Biochemist: A tryptophan juts from a helix at the site this antibody Fv faces on its target, the VRR-NUC domain-containing protein from Mapvirus.

The target sequence is: MQPEARIGQKIRKYLEDDLGAFVFKVHGGPQMMAGLPDLIACYRGTFWGIEVKQPGQRPTPRQEWVHSMIKRAGGSVIVATCVEDVSSVIYDPV

The starting antibody is: VH: QVQLVQSGAEVKKPGSSVKVSCKASGGDFEVSWNSWVRQAPGQGLEYLGEVNPLYHKKNYNKKFKGRVTITADKSTSTAYMELSSLRSEDTAVYYCARGGIDPENPGYYVSYWGQGTMVTVSS VL: DVVMTQSPLSLPVTLGQPASISCRSSQSLTDSDGATSLNWFQQRPGQSPRRLIYKASKRASGVPDRFSGSGSGTDFTLKISRVEAEDVGVYYCMQDWLVPNTFGQGTKLEIK

Predicted structure:
């Protein structure tokens, strides 16, 4: 299993098991929009895109374009290298 | 057309701090990277860090970790870079830069640079 | 950090002749989309840097077609097919795949 896939699995587990979010894993393919986040989640009525990266890696320009469209539509995007990158943003009691 | 206008030159004493501003006109500040690069006299280019309001994380060059703070103010479309504990080797021109995908023309990459801010640290 | 190494560091060129600048990275610059995160910048004397090339081979808007970039993985080249007087300046390669962004040392292009 690739390192990013392990990070993604931990993030999905957190979102589903700890938060009760609806999570959809995006798989690449010729019929899929390019640049979609690795995970899409709905949590408390908000659309979340989760882009999983190894430490130090950036979103690609195509991913950034998709992320900008998500933000403009009222959603949110996280670039995550670990579960804490997600939990520190999506779970904020205040 | 995007323009990046930086604050004026500064002369500082060692041990003090400097805060350089970069005001953007045009473009979409809330989804753009705002990056900071410096150039000591006669030397090459050096990345300090960046922020994009789209994302909740900031990126810093670990060489400057703890001394560089980069912020963005969406209400004024202004990015800031603060460098603390100044030393003589921090004397440089500091540039802000904006890059990313053109939101009106997907597939085109845009890049804009501010005019530079000379920071002189006199010992 | 990714180390970017340019060659040559000084490049005297006769007007109208071609010029070539090499850049090597200490690791692959291929991003997760398979594109190459290698950029070339030009800095004319007294001016801010200007992007010439992105994704190793794509010219930025307004850049003359005498500038071309090539390469993938860790080896990259900037070429100027016919050097003009306004091409005097320092040229930098830069990677923006891995934090921190890193620049080559610069190549000073001068007219003989």
């Amino acid at each position: 299993m690739q390192p990013e896939a392990r990070i993604g699995q931990k993030i999905r587990k957190y979102l589903e098991d700890d938060l009760g979010a609806f999570v959809f894993k995006v798989h690449g393919g010729p019929q899929m929009m390019a640049g979609l986040p690795d995970l899409i989640a709905c949590y408390r009525g908000t659309f979340w895109g989760i882009e999983v990266k190894q430490p130090g890696q950036r979103p690609t320009p195509r991913q950034e374009w998709v992320h900008s469209m998500i933000k403009r539509a009222g959603g949110s995007v996280i670039v995550a290298t670990c579960v804490e990158d997600v939990s520190s943003v999506i779970y904020d009691p205040v | 057309q995007v323009q990046l206008v930086q604050s004026g030159a500064e002369v500082k004493k060692p041990g003090s701090s400097v805060k350089v501003s970069c005001k953007a006109s045009g473009g979409d500040f809330e989804v753009s990277w705002n990056s900071w690069v410096r150039q000591a006299p006669g030397q090459g280019l050096e990345y300090l860090g960046e922020v994009n309001p789209l994302y909740h994380k900031k990126n810093y060059n670990k060489k400057f970790k703890g001394r560089v703070t980069i912020t963005a103010d969406k209400s004024t479309s202004t990015a800031y870079m603060e460098l603390s504990s100044l030393r003589s080797e921090d004397t440089a021109v500091y540039y802000c830069a904006r890059g990313g995908i053109d939101p009106e023309n997907p597939g085109y990459y845009v890049s804009y640079w501010g005019q530079g801010t000379m920071v002189t640290v006199s010992s | 950090d990714v180390v970017m190494t340019q060659s040559p560091l000084s490049l005297p060129v006769t007007l109208g002749q071609p010029a070539s600048i090499s850049c090597r990275s200490s690791q692959s610059l291929t991003d997760s989309d398979g594109a190459t995160s290698l950029n070339w910048f030009q800095q004319r004397p007294g001016q801010s840097p200007r992007r010439l090339i992105y994704k190793a081979s794509k010219r930025a808007s307004g850049v003359p077609d005498r500038f071309s970039g090539s390469g993938s993985g860790t080896d990259f080249t900037l070429k100027i097919s016919r050097v003009e007087a306004e091409d005097v300046g320092v040229y930098y390669c830069m990677q923006d795949w891995l934090v921190p962004n890193t620049f080559g040392q610069g190549t000073k292009l001068e007219i003989k």

Structural biologist: All structures and outcomes here are computed, and none is confirmed by experiment. Numbering runs sequentially along each chain. I call antibody residues heavy or light; the rest are the target's. Each candidate is built on the best design so far, the reference, and compared with it.

Biochemist: What do heavy Lys57 to Ile, Ile101 to Trp and Pro106 to Trp, with light Ser32 to His, do to affinity?

Structural biologist: They lower it, in the prediction. Both tryptophans lie against the target's Trp65 and Ser68, but the antibody shifts, perhaps to accommodate them. Heavy Lys57's salt bridge to Asp85 goes, as do heavy Asp28's to Arg72 and light Ser32's hydrogen bond to Lys53.

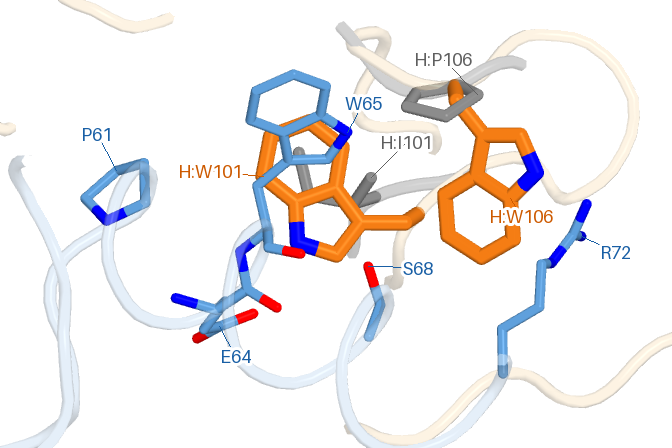
Heavy Ile101 to Trp and Pro106 to Trp near target Trp65 and Ser68, with the old binder laid onto the new pose, old side chains gray, new ones orange and target residues blue. The close-ups each come from a single predicted structure, whose polar contacts are dashed; only those that persist from model to model count as bonds in the text.

Biochemist: What's the verdict on heavy Asn59 to Tyr with light Asp33 to Tyr, Lys55 to Ile and Trp97 to Asn?

Structural biologist: Unfavourable, with weaker predicted binding. Light Tyr33 reaches Asp38 but gives up the aspartate's hydrogen bond to Thr60, and light Asp31 leaves Thr60 too. That may outweigh heavy Tyr59's new packing against Arg58.

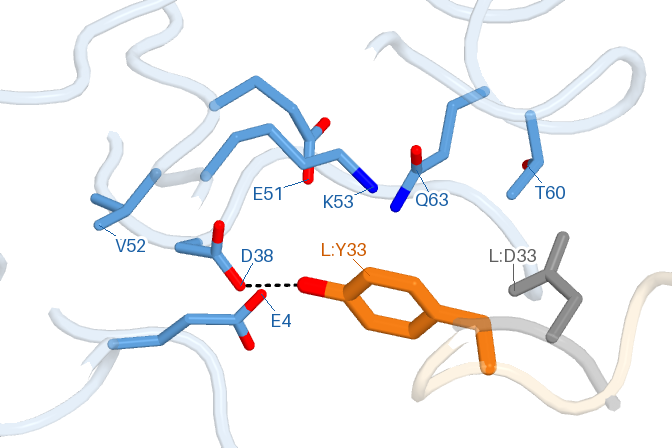
Light Asp33 to Tyr among target Asp38, Lys53, Thr60 and Gln63.

Biochemist: Should heavy Leu54 to Ile and Tyr55 to Arg, with light Val99 to Ile and Asn101 to Gln, go into affinity maturation?

Structural biologist: No; they seem to undermine modelled binding severely, and the antibody cannot be placed reliably. In the reference, heavy Tyr55 rests against Pro59, His67, Val77 and Val79, a largely nonpolar patch that probably suits arginine poorly.

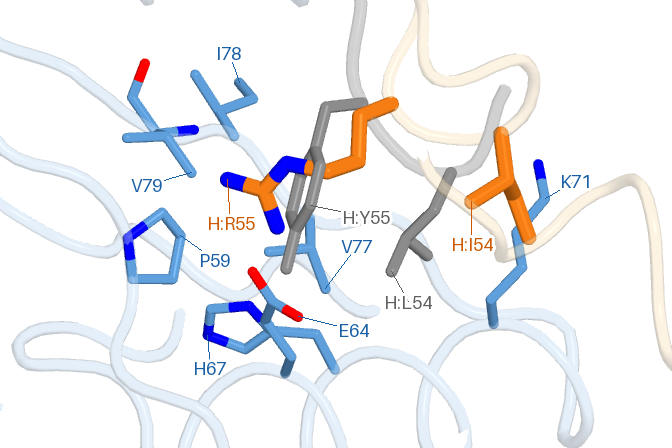
Heavy Tyr55 to Arg and Leu54 to Ile, laid onto the earlier pose beside target His67, Val77 and Val79.

Biochemist: I only have budget for improvements. Does heavy Ser32 to His with light Asn101 to Asp qualify?

Structural biologist: It doesn't; predicted binding is flat. Light Asp101 turns a hydrogen bond with Arg58 into a salt bridge, while heavy position 32 stays off the target. Heavy Glu30 gains a bridge to Lys71 and heavy Lys57 loses its own to Asp85, so gains and losses may cancel.

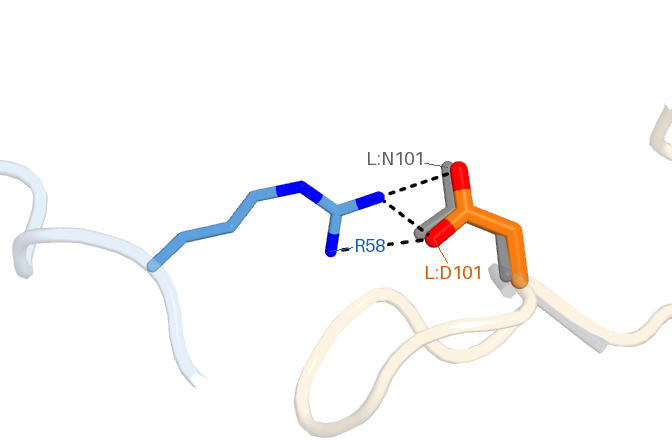
Light Asn101 to Asp beside target Arg58.

Biochemist: How does affinity respond to heavy Pro103 to Trp with light Asp33 to Gln?

Structural biologist: It is predicted to fall sharply, leaving no trustworthy pose. The proline only grazes Trp65 and Arg72, while the aspartate hydrogen-bonds to Thr60. Crowding at the helix or loss of that bond could be responsible.

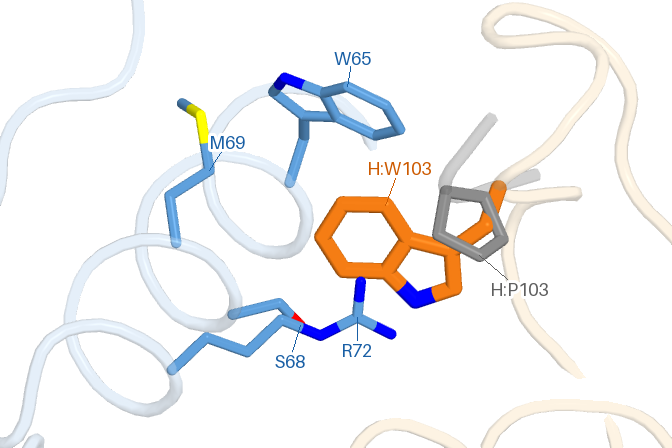
Heavy Pro103 to Trp near target Trp65 and Arg72.

Biochemist: What's the verdict on heavy Val31, Tyr55 and Pro103 each to Leu, with light Val99 to Glu?

Structural biologist: Unfavourable: computed binding weakens. Heavy Leu55 still touches His67, Val77 and Val79, but lacks the tyrosine's reach to Pro59 and hydrogen bond to His67. Salt bridges to Arg72 and Asp85 also disappear, so the blame may be shared.

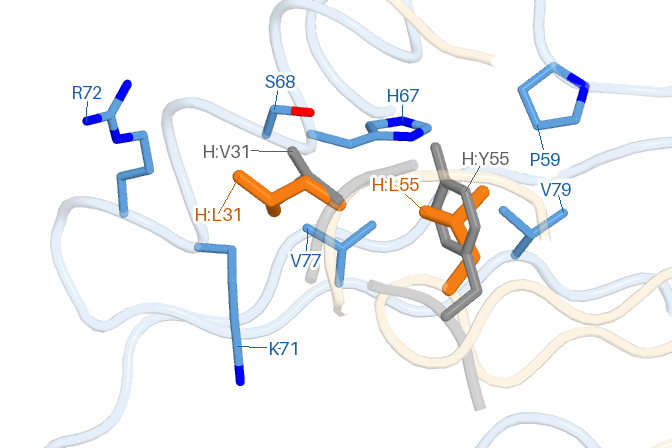
Heavy Tyr55 to Leu and Val31 to Leu near target Pro59, His67 and Lys71.

Biochemist: Should heavy Tyr109 to Asn and light Ala35 to Asp go forward?

Structural biologist: Yes; they seem to boost predicted binding, and this candidate becomes the reference. Neither position touches the target steadily, before or after. Heavy Pro103 now settles against Trp65, but the contacts don't otherwise explain the gain.

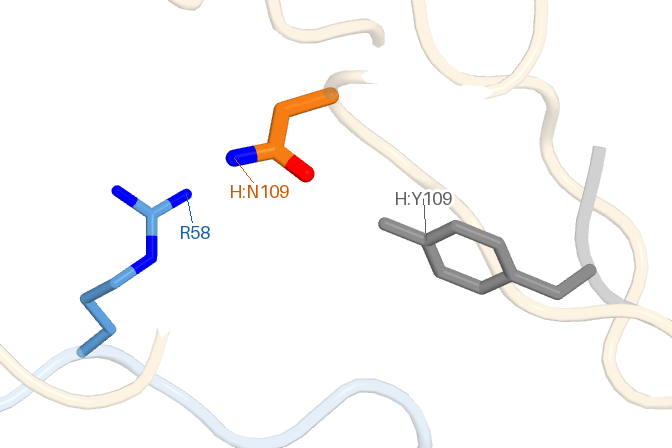
Heavy Tyr109 to Asn near target Arg58, with the old binder laid onto the new pose.

Biochemist: Does heavy Ile101 to Val with light Ser32 to Glu earn a place in my budget?

Structural biologist: It doesn't; modelled binding holds steady. The valine keeps contact with Trp65. Light Glu32 replaces a hydrogen bond to Lys53 with a salt bridge and also bonds to Gln63, but sits near Glu51, whose like charge may offset the benefit.

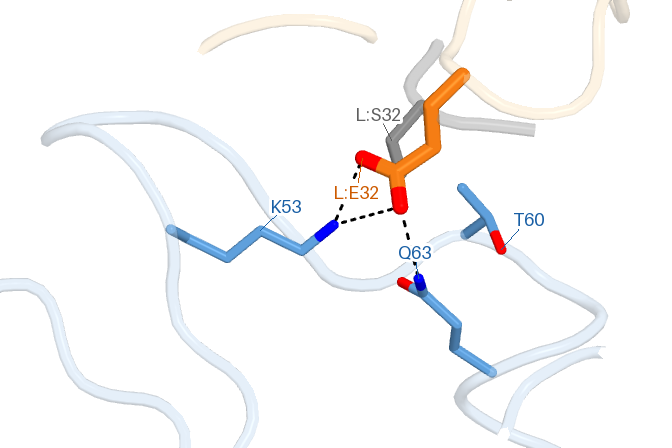
Light Ser32 to Glu with target Lys53, Thr60 and Gln63.

Biochemist: What do heavy Leu54 to Asn, Asn59 to Asp and Tyr108 to Leu do to affinity?

Structural biologist: They are expected to lower it. Heavy Asn54 keeps Lys71 but loses His67 and Ser68, and heavy Leu108 loses the tyrosine's contact with Pro61 and Glu64. Thinner packing along the helix is a likely cause.

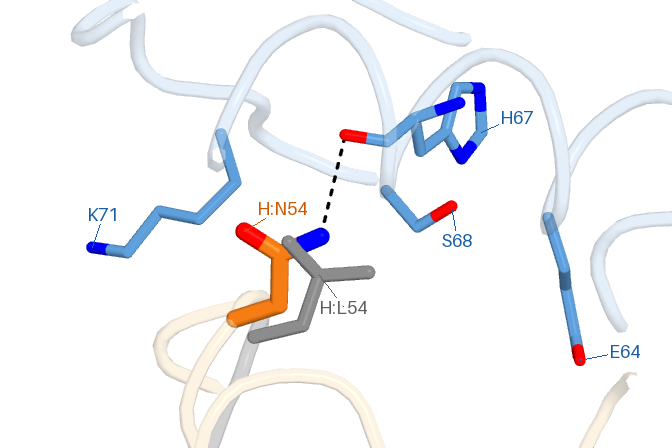
Heavy Leu54 to Asn beside target His67, Ser68 and Lys71.

Biochemist: Your verdict on heavy Asn109 to Gln with light Asp31 to Gln, Val99 to Glu and Asn101 to Leu?

Structural biologist: Unfavourable, with weaker computed binding. Heavy Gln109 and light Leu101 add contact with Arg58, but light Gln31 only brushes Thr60, and light Asp33 loses its hydrogen bond there. Loosening around Thr60 may be the greater cost.

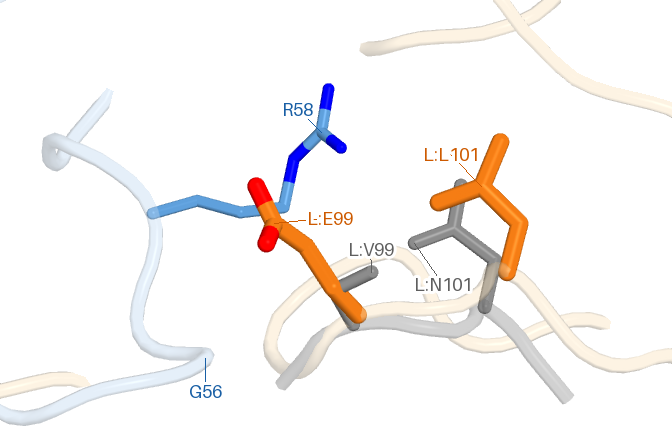
Light Val99 to Glu and Asn101 to Leu near target Gly56 and Arg58.

Biochemist: Do heavy Asp28 to Glu and light Asn101 to Tyr belong in the maturation round?

Structural biologist: No; they seem to undermine predicted binding. Heavy Glu28 preserves the bridge to Arg72. Light Tyr101 hydrogen-bonds to Arg58, but light Asp96 and light Val99 lose their hold on that arginine, suggesting that the ring displaces existing partners.

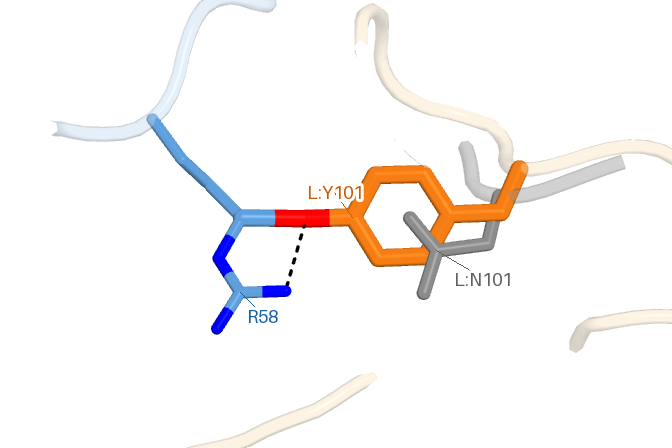
Light Asn101 to Tyr beside target Arg58.

Biochemist: I can fund only tighter binders. Does heavy Leu54 to Phe, with light Ser32 to Glu and Asn101 to Asp, qualify?

Structural biologist: It qualifies; predicted binding goes up, making this the reference. Heavy Phe54 leaves Ser68 and spans from His67 and Lys71 to Ser76 and Val77 on the strand. Light Glu32 pairs with Lys53, light Asp101 with Arg58, and heavy Asp28 and Glu30 with Lys71. Both light substitutions appear in earlier neutral candidates, which hints at the phenylalanine or the combination, though nothing isolates either.

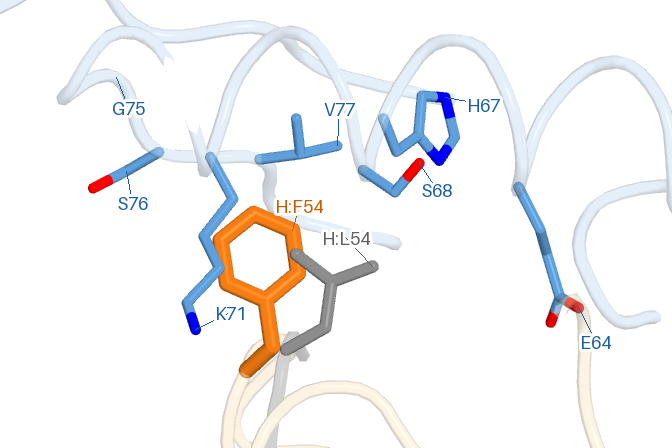
Heavy Leu54 to Phe among target His67, Lys71, Ser76 and Val77.

Biochemist: What happens to affinity with heavy Val31 to Ile, His56 to Arg and Asp102 to Gly, plus light Trp97 to Leu?

Structural biologist: It rises in the prediction, and all four join the reference. Heavy Ile31 covers Ser68 as well as Lys71, heavy Arg56 keeps the contact with Val89, and heavy Lys57 now meets Val79. The other two positions merely skim the target. These modest changes don't single out a cause.

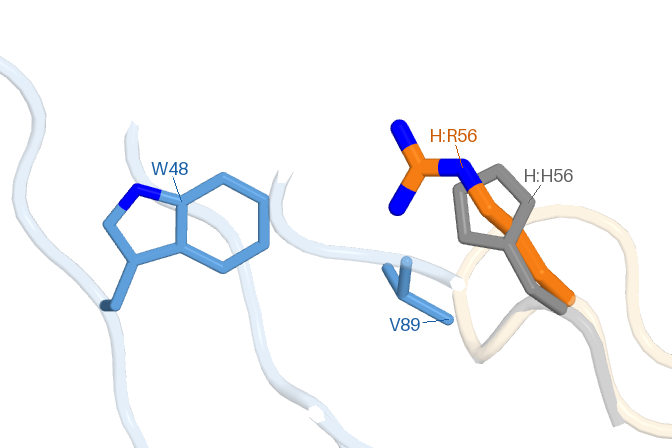
Heavy His56 to Arg near target Trp48 and Val89.

Biochemist: What's the verdict on heavy Tyr55 to Ala and Pro106 to Asn, with light Glu32 to Asn?

Structural biologist: Very unfavourable, with much weaker modelled binding. Heavy Ala55 retains only Val79, abandoning Pro59, His67 and Val77. Light Asn32 loses the bridge to Lys53, and heavy Ile101 comes off Trp65. Losses on both chains probably add up.

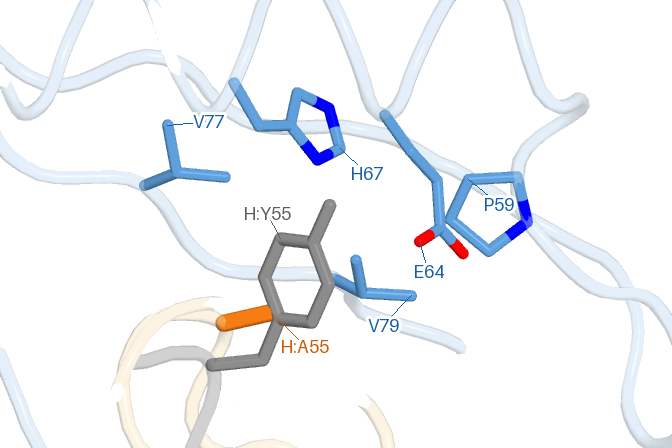
Heavy Tyr55 to Ala with target Pro59, His67, Val77 and Val79.

Biochemist: Should heavy Phe54 to Glu, with light Asp33 to Arg and Val99 to Asp, go into maturation?

Structural biologist: No; predicted binding drops steeply, and no dependable pose emerges. Charges replace nonpolar side chains lying against Val77 and Gly56, and light Arg33 would bring positive charge near Arg62. Any of these could hurt.

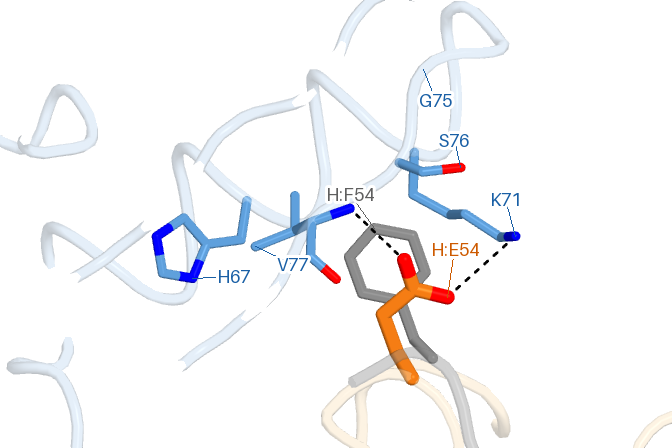
Heavy Phe54 to Glu near target Lys71, Ser76 and Val77.

Biochemist: Are heavy Asp28 to Ser and Tyr55 to Asn, with light Asp33 to Met, worth my budget?

Structural biologist: They aren't; computed binding goes far down. The pose is too uncertain to read, but the replaced residues supply a salt bridge to Lys71, ring packing around His67 and a hydrogen bond to Thr60, all plausibly missed.

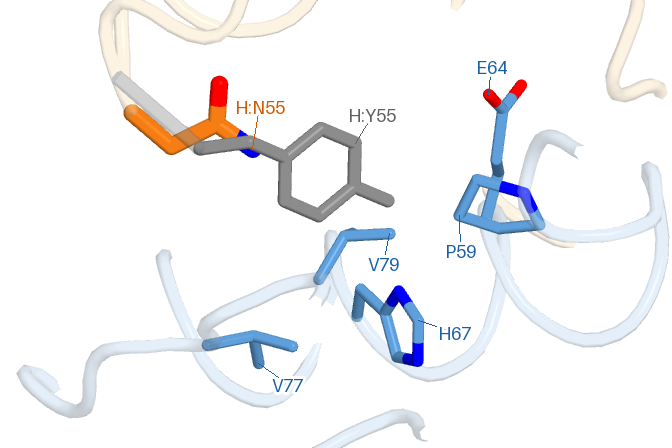
Heavy Tyr55 to Asn, laid onto the earlier pose near target Pro59, His67 and Val77.

Biochemist: What do heavy Phe54 to Met and Tyr55 to Trp, with light Asp101 to Thr, do to affinity?

Structural biologist: They are predicted to lower it. Heavy Trp55 keeps the tyrosine's contacts, including the bond to His67, so the cost may lie elsewhere. Heavy Met54 retreats from the strand, light Thr101 offers Arg58 only a hydrogen bond, and the bridges to Lys71 vanish.

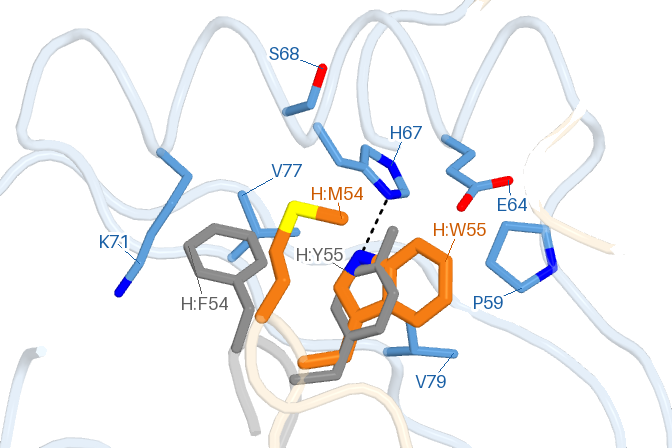
Heavy Tyr55 to Trp and Phe54 to Met among target His67, Lys71 and Val77.

Biochemist: And the verdict on heavy Ile101 to Leu with light Asp33 to Asn and Leu98 to Phe?

Structural biologist: Unfavourable; expected binding weakens. Heavy Leu101 loses the packing against Trp65, and light position 98 remains peripheral. Light Asn33 keeps its contacts with Thr60 and Arg62, though losing a negative charge beside that arginine may matter.

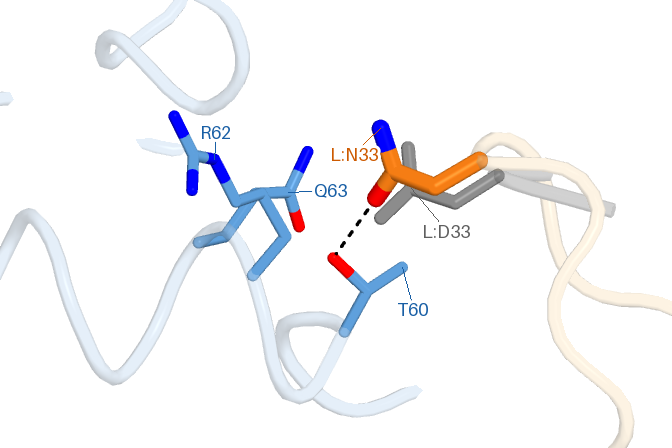
Light Asp33 to Asn beside target Thr60, Arg62 and Gln63.

Biochemist: Which design comes out best overall?

Structural biologist: The one carrying heavy Val31 to Ile, Leu54 to Phe, His56 to Arg, Asp102 to Gly and Tyr109 to Asn, with light Ser32 to Glu, Ala35 to Asp, Trp97 to Leu and Asn101 to Asp. It is predicted to bind far better than the start, with a confidently modelled interface.

Its sequence is: VH: QVQLVQSGAEVKKPGSSVKVSCKASGGDFEISWNSWVRQAPGQGLEYLGEVNPFYRKKNYNKKFKGRVTITADKSTSTAYMELSSLRSEDTAVYYCARGGIGPENPGYNVSYWGQGTMVTVSS VL: DVVMTQSPLSLPVTLGQPASISCRSSQSLTDEDGDTSLNWFQQRPGQSPRRLIYKASKRASGVPDRFSGSGSGTDFTLKISRVEAEDVGVYYCMQDLLVPDTFGQGTKLEIK

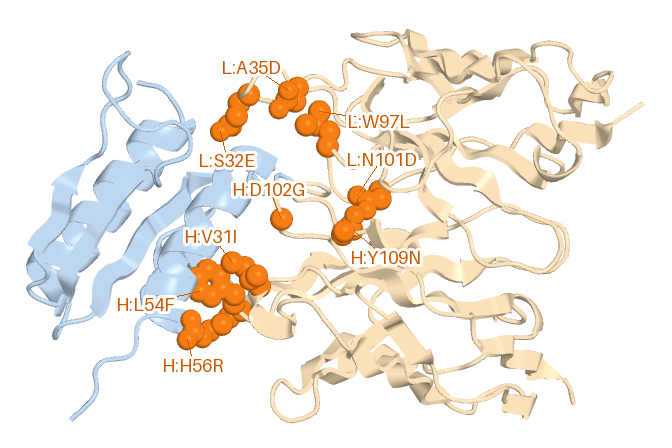
The whole final complex, target pale blue and binder pale orange, with side chains that differ from the start as orange spheres.

Biochemist: So what does this target want from a binder?

Structural biologist: The substitutions come in groups, so individual preferences are inferences. The predictions favour aromatic rings between helix and strand: heavy Phe54 against Lys71, Ser76 and Val77, and heavy Tyr55 covering Pro59, Val77 and Val79 while hydrogen-bonding to His67. Along the helix they favour compact nonpolar side chains, with heavy Ile101 and Pro103 on target Trp65, and heavy Ile31 on target Ser68.

Around that packing they favour acids facing the target's basic residues: heavy Asp28 and Glu30 at Lys71, heavy Glu50 and light Asp101 at Arg58, and light Glu32 at Lys53. Light Asp33 holds Thr60, and light Val99 bonds through its backbone to Gly56.

They disfavour candidates that shrink or charge heavy Tyr55, make heavy position 54 polar, replace light Asp33, or crowd Trp65 with tryptophans. A new contact seems to bring little when established ones are lost to make room.